# A minibinder against a bacterial zinc ribbon domain-containing protein

The target was a bacterial zinc ribbon domain-containing protein, or possibly one domain of it: MGMSYEAICNDCGAKFTANEGGGFVFHLLHCDRCGAERAISFKEIGEPHLRYIKGLGVPYSGMTAEHDRHIQETYPGDPMDRDEYEAAVEQLCGQCECGGAYRFNAPPRCPECRSANLRKDPAARRICYD

The starting design was an 85-residue minibinder: MKRRFLIYKVPPENTFPIVKKIQKMSDEEVEEYLEKKAEGGEEIVLELTESEDEDYIKELSRKLKGNGGFIIILDVPPDEEEEDQ

Predicted complex (target, then binder):
Amino acid sequence: MGMSYEAICNDCGAKFTANEGGGFVFHLLHCDRCGAERAISFKEIGEPHLRYIKGLGVPYSGMTAEHDRHIQETYPGDPMDRDEYEAAVEQLCGQCECGGAYRFNAPPRCPECRSANLRKDPAARRICYD
Amino acid sequence: MKRRFLIYKVPPENTFPIVKKIQKMSDEEVEEYLEKKAEGGEEIVLELTESEDEDYIKELSRKLKGNGGFIIILDVPPDEEEEDQ
């Protein structure tokens, strides 16, 4: 489950909307330099996603259990572990315009100063998505 | 203090595009927009305390997942003064 929230930069005081976490059919990555967002759907990823599910040996989630077990039993391709999968997805995302790379583990960053030192605005609404 | 949560089901491929769009809207505009976009037009209003939000929202998200499911939760604290309108 992903979350959209209002962030406050602790270094420069800028306020902006940040998103963290992917949804039911996509991952959300951030540029490791400027924090730009890149959403990439499982459909866009394609075969690496099937290989990753095959390599899990257990369902990705309770809600996808039947689908995932079908892939694990019938998909003929070689499995892919998490590190291989994430590297493949990061490569598919391409290079950010700023020259940075999109990463699963990169945080949101302030658009004014690129700081990752952020807090959530407790007075602002949040949006959860899946 | 209680928080108001609104939950809408939308097609899963539309979840993040809708989130990106509604981030720019007022709370009233978000509700109006989502009522038009929600598959089946269903709205579920929840009132939770802050201590219950994280675990309950995660569990509710799991239970509401299905074909074409999307969960949007508005979390706007009320003003200390009551509105009479």
């Amino acid at each position: 489950m992903g979350m959209s929230y209002e962030a406050i930069c602790n270094d420069c005081g800028a306020k902006f909307t940040a998103n963290e976490g992917g949804g039911f059919v996509f991952h959300l990555l951030h540029c490791d330099r400027c924090g730009a967002e890149r959403a990439i759907s499982f459909k866009e990823i394609g075969e690496p996603h099937l290989r990753y599910i095959k390599g899990l040996g257990v369902p990705y989630s309770g809600m996808t259990a039947e689908h995932d077990r079908h892939i694990q039993e019938t998909y003929p391709g070689d499995p892919m572990d998490r590190d291989e999968y994430e590297a493949a997805v990061e490569q598919l995302c391409g290079q950010c315009e700023c020259g940075g790379a999109y990463r699963f583990n990169a945080p949101p960053r302030c658009p004014e100063c690129r700081s990752a030192n952020l807090r959530k605005d407790p007075a602002a609404r949040r949006i959860c998505y899946d | 203090m209680k928080r108001r949560f609104l939950i809408y089901k939308v097609p899963p491929e539309n979840t993040f595009p809708i989130v990106k769009k509604i981030q720019k809207m007022s709370d009233e505009e978000v509700e109006e927009y989502l009522e038009k976009k929600a598959e089946g037009g269903e709205e579920i209003v929840l009132e939770l305390t802050e201590s219950e939000d994280e675990d309950y929202i995660k569990e509710l998200s799991r239970k509401l997942k299905g074909n074409g499911g999307f969960i949007i939760i508005l979390d706007v604290p009320p003003d200390e003064e009551e509105e009479d309108q």

The site was built around the target's C-terminal stretch, R125 to D130, and its neighbouring strands and loops. The binder's helix 1 set F16 into a largely hydrophobic patch, while its strand 3 lay beside the C-terminal stretch. Binder K20 and D27 formed salt bridges with target E37 and R125, respectively, and binder Q23 hydrogen-bonded to target S4 and N19. All structures and binding outcomes here were computed, and none was measured.

## Helix 1 and strand 3

For the binder carrying I73->M, the predicted association with the target was about on par with the starting design. Binder I73, on strand 3, only grazed target R126 and I127, and methionine did little more, extending that light touch to R125. Binder T15 also picked up packing against target Y129. The longer side chain apparently found nothing substantial to fill, and the substitution was not kept.

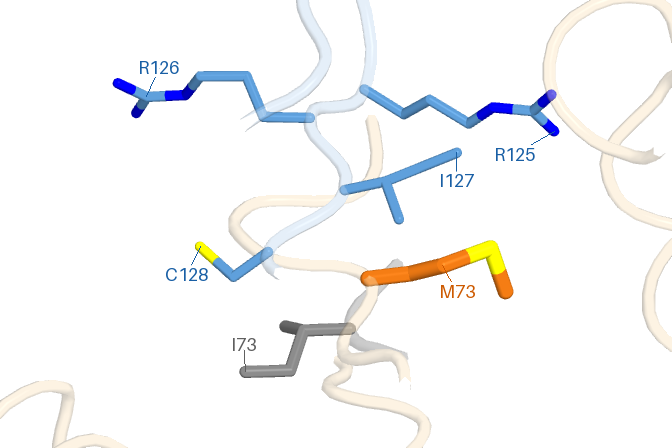
Binder I73->M, with the old side chain in gray, the new one in orange, and target R125, R126, I127 and C128 in blue. Only one of the repeated predictions is pictured each time, with dashes for its possible hydrogen bonds; some don't hold up in repeat predictions, and the text doesn't count them.

The F16->K variant was expected to bind the target more weakly than the starting design. Binder F16 had nestled among target N19, F26, L28, A39 and Y129, whereas lysine reached only F26. A flexible, charged side chain was probably a poor replacement for a ring on so nonpolar a surface. The binder also lost its P12 contact with target V25 and its K20 salt bridge. New contacts, including a salt bridge from binder D53 to target R126, did not compensate, and F16 stayed.

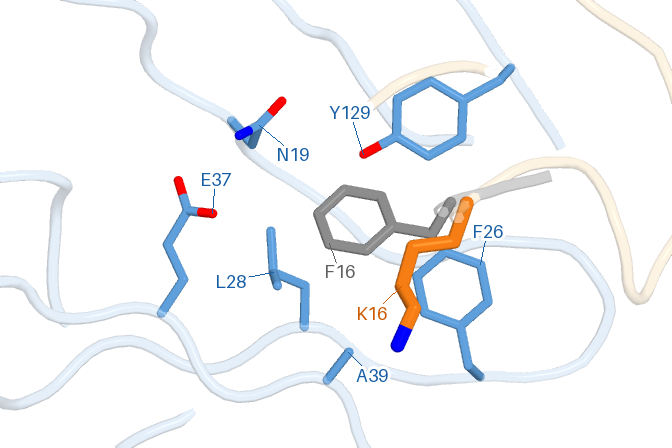
Binder F16->K beside target N19, F26, L28, E37, A39 and Y129.

Per the model, I22->D/I72->V probably lowered affinity by a wide margin. Binder I22 had packed against target I127 and made a backbone hydrogen bond to R125, while binder I72 lightly touched target I127 and C128. The variant could not be placed reliably, so there were no new contacts to inspect. A carboxylate against target I127 was a plausible liability, but this pair could not separate the two effects, and it was discarded.

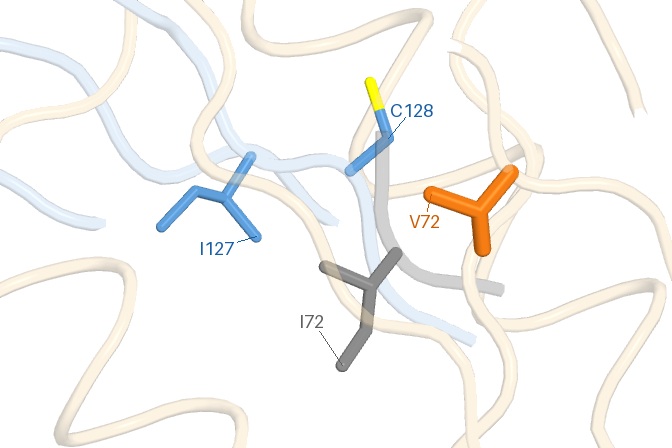
Binder I72->V near target I127 and C128, with the variant laid onto the earlier design's pose.

In predicted binding, the K20->I/F70->R variant was severely impaired. It removed the lysine that paired with target E37 and the strand 3 ring that rested on target D130, and no dependable binding arrangement emerged. Arginine might seem a natural partner for an aspartate, but nothing showed such a pair forming. Either substitution could have been responsible, and neither was retained.

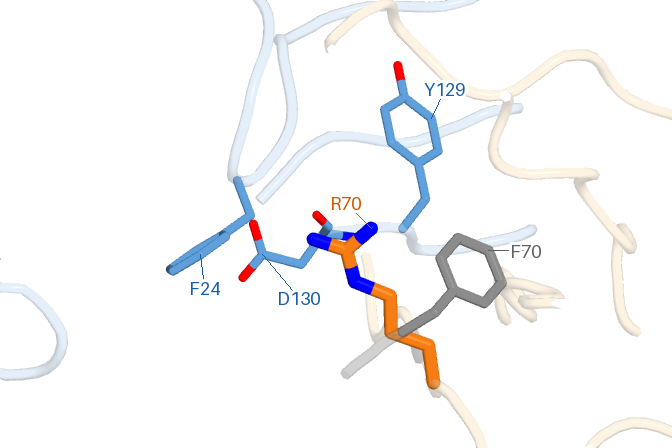
Binder F70->R near target F24, Y129 and D130, with the variant superimposed on the earlier design's pose.

## The strand pairing and the hydrophobic patch

When binding was computed for the L74->D variant, the result was a gain over the starting design. Binder L74, on strand 3, had only brushed target R125 and R126. Aspartate packed against R126 and made a main-chain hydrogen bond with it, of the kind that joins adjacent strands, and binder P12 gained contact with target F24. A short acidic residue likely suited these arginine-rich surroundings better than leucine, although it formed no salt bridge. This became the best design so far, and D74 was carried forward.

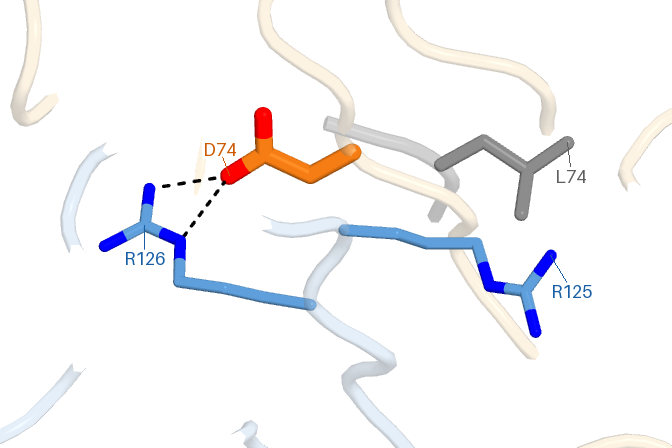
Binder L74->D alongside target R125 and R126.

With I72->V added to that design, association was predicted to be disfavored. By now binder I72 both packed against target C128 and shared a backbone hydrogen bond with it. Valine, one carbon smaller, held the bond but lost the packing. Binder I73 also came off target I127, and binder F70 replaced P12 against target F24. Looser packing along the paired strands seemed the likely cost in this setting, so isoleucine remained.

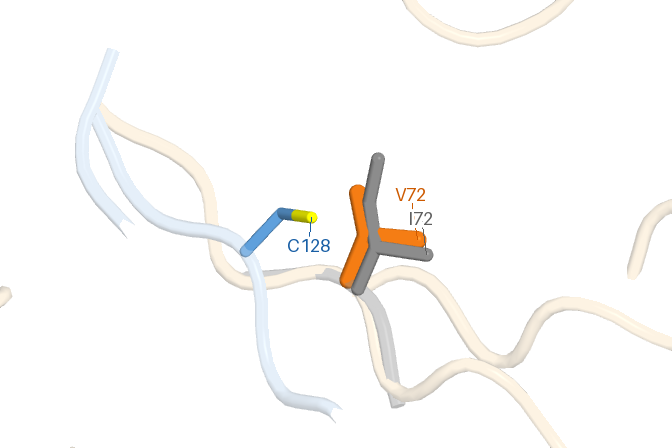
Binder I72->V next to target C128.

The F16->A variant was expected to bind far more weakly than the best design so far. Alanine left only a methyl group where the ring had covered the patch around target F26, L28 and Y129, and the binder no longer had a well-defined position. Taken with the lysine result, this suggested that binder F16 was an anchor whose bulk and nonpolar surface both mattered. The variant was dropped.

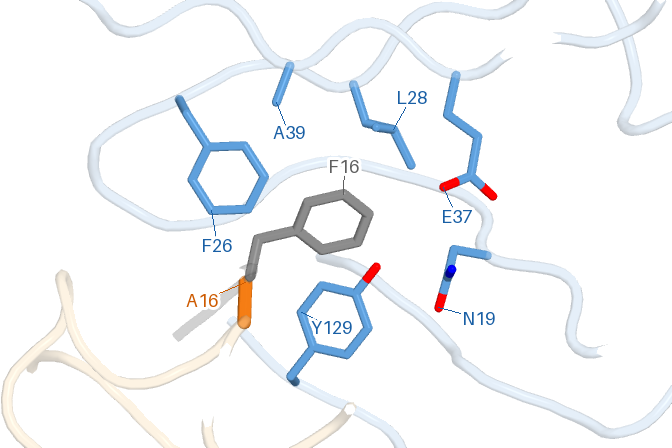
Binder F16->A with target N19, F26, L28, E37, A39 and Y129.

According to the model, I72->F probably reduced affinity sharply. Locally it looked harmless, since phenylalanine preserved the packing and backbone bond with target C128 and also reached target M1. Farther away, binder K20 lost its salt bridge, Q23 lost its hydrogen bond to target N19, and binder I73 gave way to Q23 against target I127. The larger ring may have disturbed the fit of neighbouring elements, though the contacts did not fully explain so large a loss. It was not adopted.

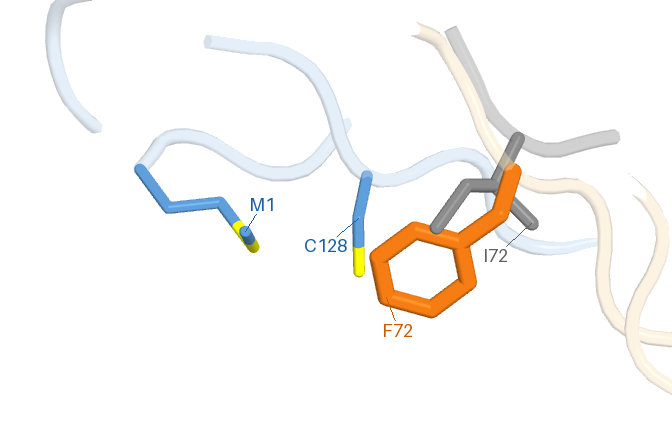
Binder I72->F beside target M1 and C128.

## Around target R125 and D130

As for modelled binding, the S26->R variant was essentially unchanged. Binder S26, in the loop after helix 1, had only skimmed target R125, and arginine made no lasting contact with the target. The salt bridge between binder K20 and target E37 disappeared without evident penalty, hinting that it contributed little. The best design so far stayed as it was.

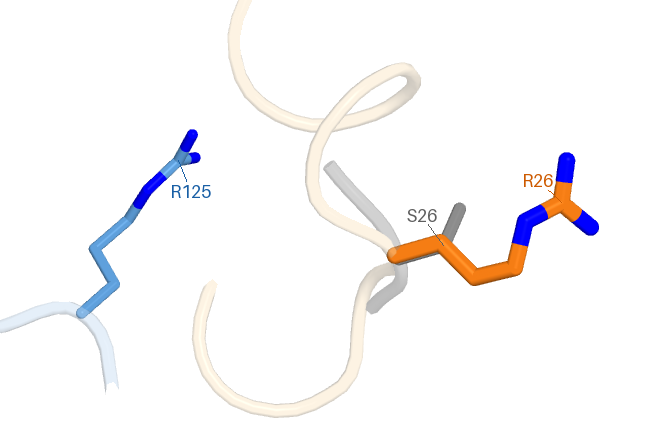
Binder S26->R near target R125.

For T15->L/I22->M, the binding prediction was a loss relative to the best design so far. Binder T15 had been at the fringe of target F26 and D130, and leucine packed against Y129 and D130. Methionine kept the contact of binder I22 with target I127 but lost its backbone hydrogen bond to target R125. Binder M25 lost its bond to that arginine too, although binder D27 gained packing there, and binder P12 and I73 slipped off target F24 and I127. The lost hydrogen bonds may have outweighed the added packing, but neither substitution was tested alone, and both were set aside.

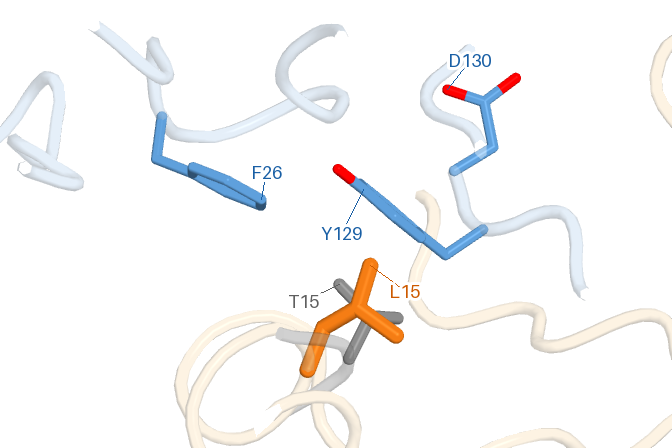
Binder T15->L with target F26, Y129 and D130.

For the binder carrying F70->N, computed association was less favorable than for the best design so far. Binder F70 had packed on target D130 and shared a main-chain hydrogen bond with it, whereas asparagine held no stable contact. The binder shifted, losing contacts with target F24, E37 and N19 while its Q23 met target I127. The ring probably helped seat this end of strand 3 in a way a small polar side chain could not, and F70 was retained.

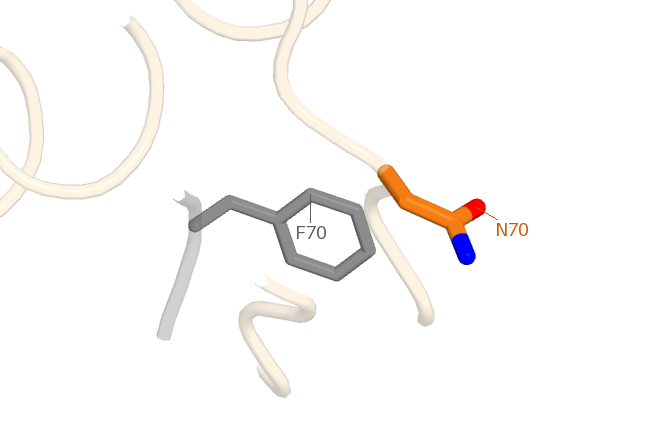
Binder F70->N, with the old binder laid onto the new pose and no target residue near enough to draw.

## The loops, helix 3 and strand 3

The M1->G/D55->E variant was expected to bind more tightly than the best design so far. Neither binder position, at the N terminus or in helix 3, made a persistent target contact before or after. Binder Y56 did gain packing against target C128, so helix 3 may have settled differently, but the contacts offered no direct explanation and could not single out either substitution. Both were carried forward with D74.

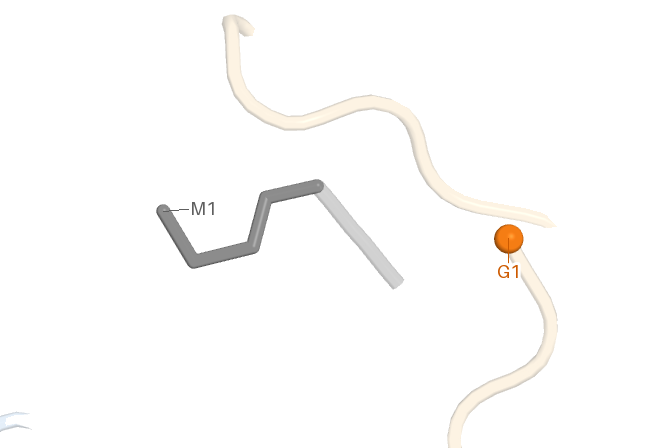
Binder M1->G, with the old binder superimposed on the new pose and no target residue close enough to show.

Per the model, I22->V/G68->E probably caused a large drop in affinity. The pair shortened the binder side chain lying against target I127 and put an acid on a loop glycine that had grazed target F24 and D130. No trustworthy complex was obtained. Reduced packing, repulsion from target D130 and loss of glycine's backbone freedom were all possible causes, and the pair was rejected.

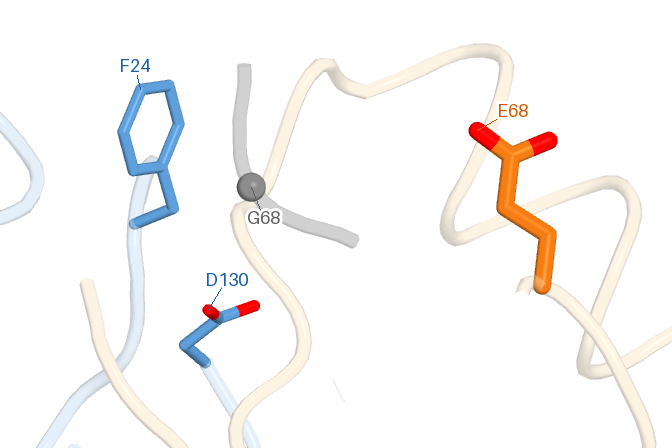
Binder G68->E near target F24 and D130, with the variant laid onto the earlier design's pose.

In predicted binding, I72->V, now made on the design carrying G1 and E55, was roughly neutral. Binder I72 here touched target M1 as well as C128. Valine gave up M1 but kept both the backbone bond and the packing with C128. That surviving packing may explain why a substitution that had been costly earlier was tolerated here. With no gain, isoleucine stayed.

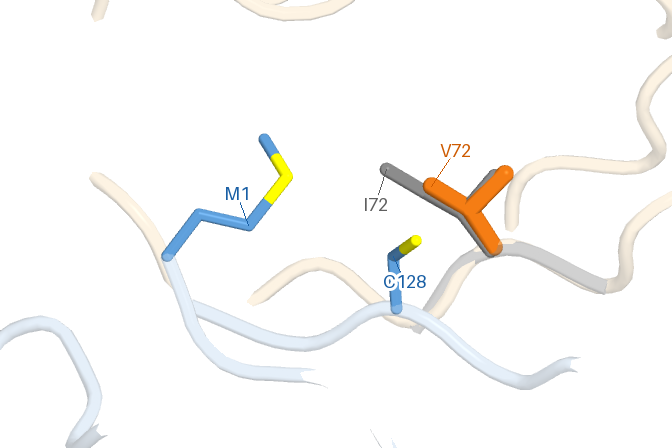
Binder I72->V beside target M1 and C128.

When binding was computed for M25->Y/D74->E, the result was a heavy loss against the best design so far. Binder M25 had made a backbone hydrogen bond to target R125, and binder D74 had paired with and packed against target R126. The variant found no convincing placement. Glutamate preserved the charge, so its extra length or the bulk of tyrosine may have been at fault. Neither was kept.

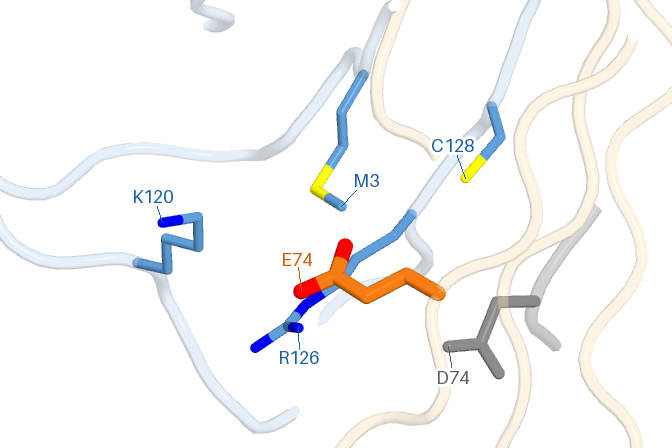
Binder D74->E near target M3, K120, R126 and C128, with the variant overlaid on the earlier design's pose.

For the binder carrying G66->K, association was predicted to be favored over the best design so far. The loop glycine had made no steady contact, and lysine only just reached target M63. More changed at binder Q23, which gained packing against target S4, R125 and I127 while losing its hydrogen bond to N19. The binder's K20 salt bridge and a hydrogen bond from its T15 to the backbone of target D130 also went. The benefit was probably indirect, since the lysine's own contact explained little, and the substitution was kept.

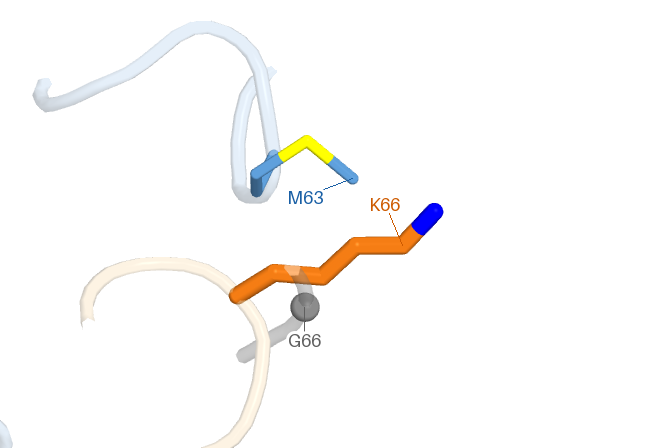
Binder G66->K near target M63.

## The whole interface

The overall best design carried M1->G/D55->E/G66->K/L74->D and was predicted to bind far better than the start: GKRRFLIYKVPPENTFPIVKKIQKMSDEEVEEYLEKKAEGGEEIVLELTESEDEEYIKELSRKLKKNGGFIIIDDVPPDEEEEDQ

Its interface was modelled with confidence. Helix 1 still covered the hydrophobic patch, while helix 3 placed binder D53, I57, S61 and L64 against target R126, C128, M1 and D130, respectively. Binder G69, I71 and I73 made backbone hydrogen bonds with target D130, C128 and R126. Earlier models had used binder F70, I72 and D74 for these bonds, so the exact strand register deserved caution.

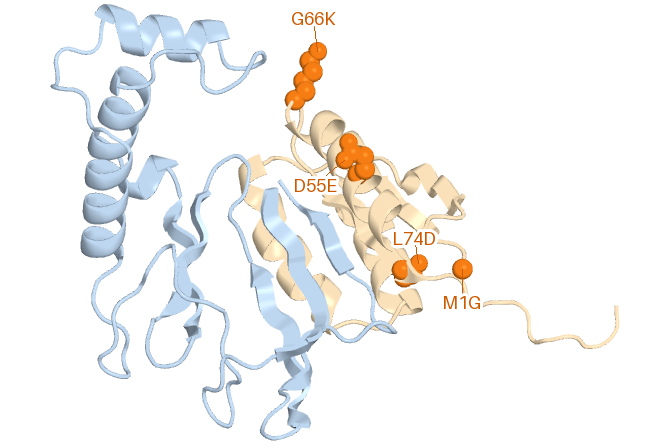
The final complex, with the target in pale blue, the binder in pale orange and side chains that differ from the start as orange spheres.

The predictions favored a binder that paired a strand with target R126 to D130 and set a large nonpolar ring, F16, against target F26, L28 and Y129. Along the binder strand, they favored phenylalanine at 70, a medium-sized branched side chain at 72 and aspartate at 74, near the target's arginines. Binder I22 and the backbone bonds to target R125 looked worth preserving, although that evidence came only from paired substitutions, whereas the K20 salt bridge appeared dispensable. At the binder's periphery, K66 and the G1/E55 pair were favored for less clear reasons. The predictions argued against shrinking or charging binder position 16, making 70 small and polar, or putting an aromatic ring at 72.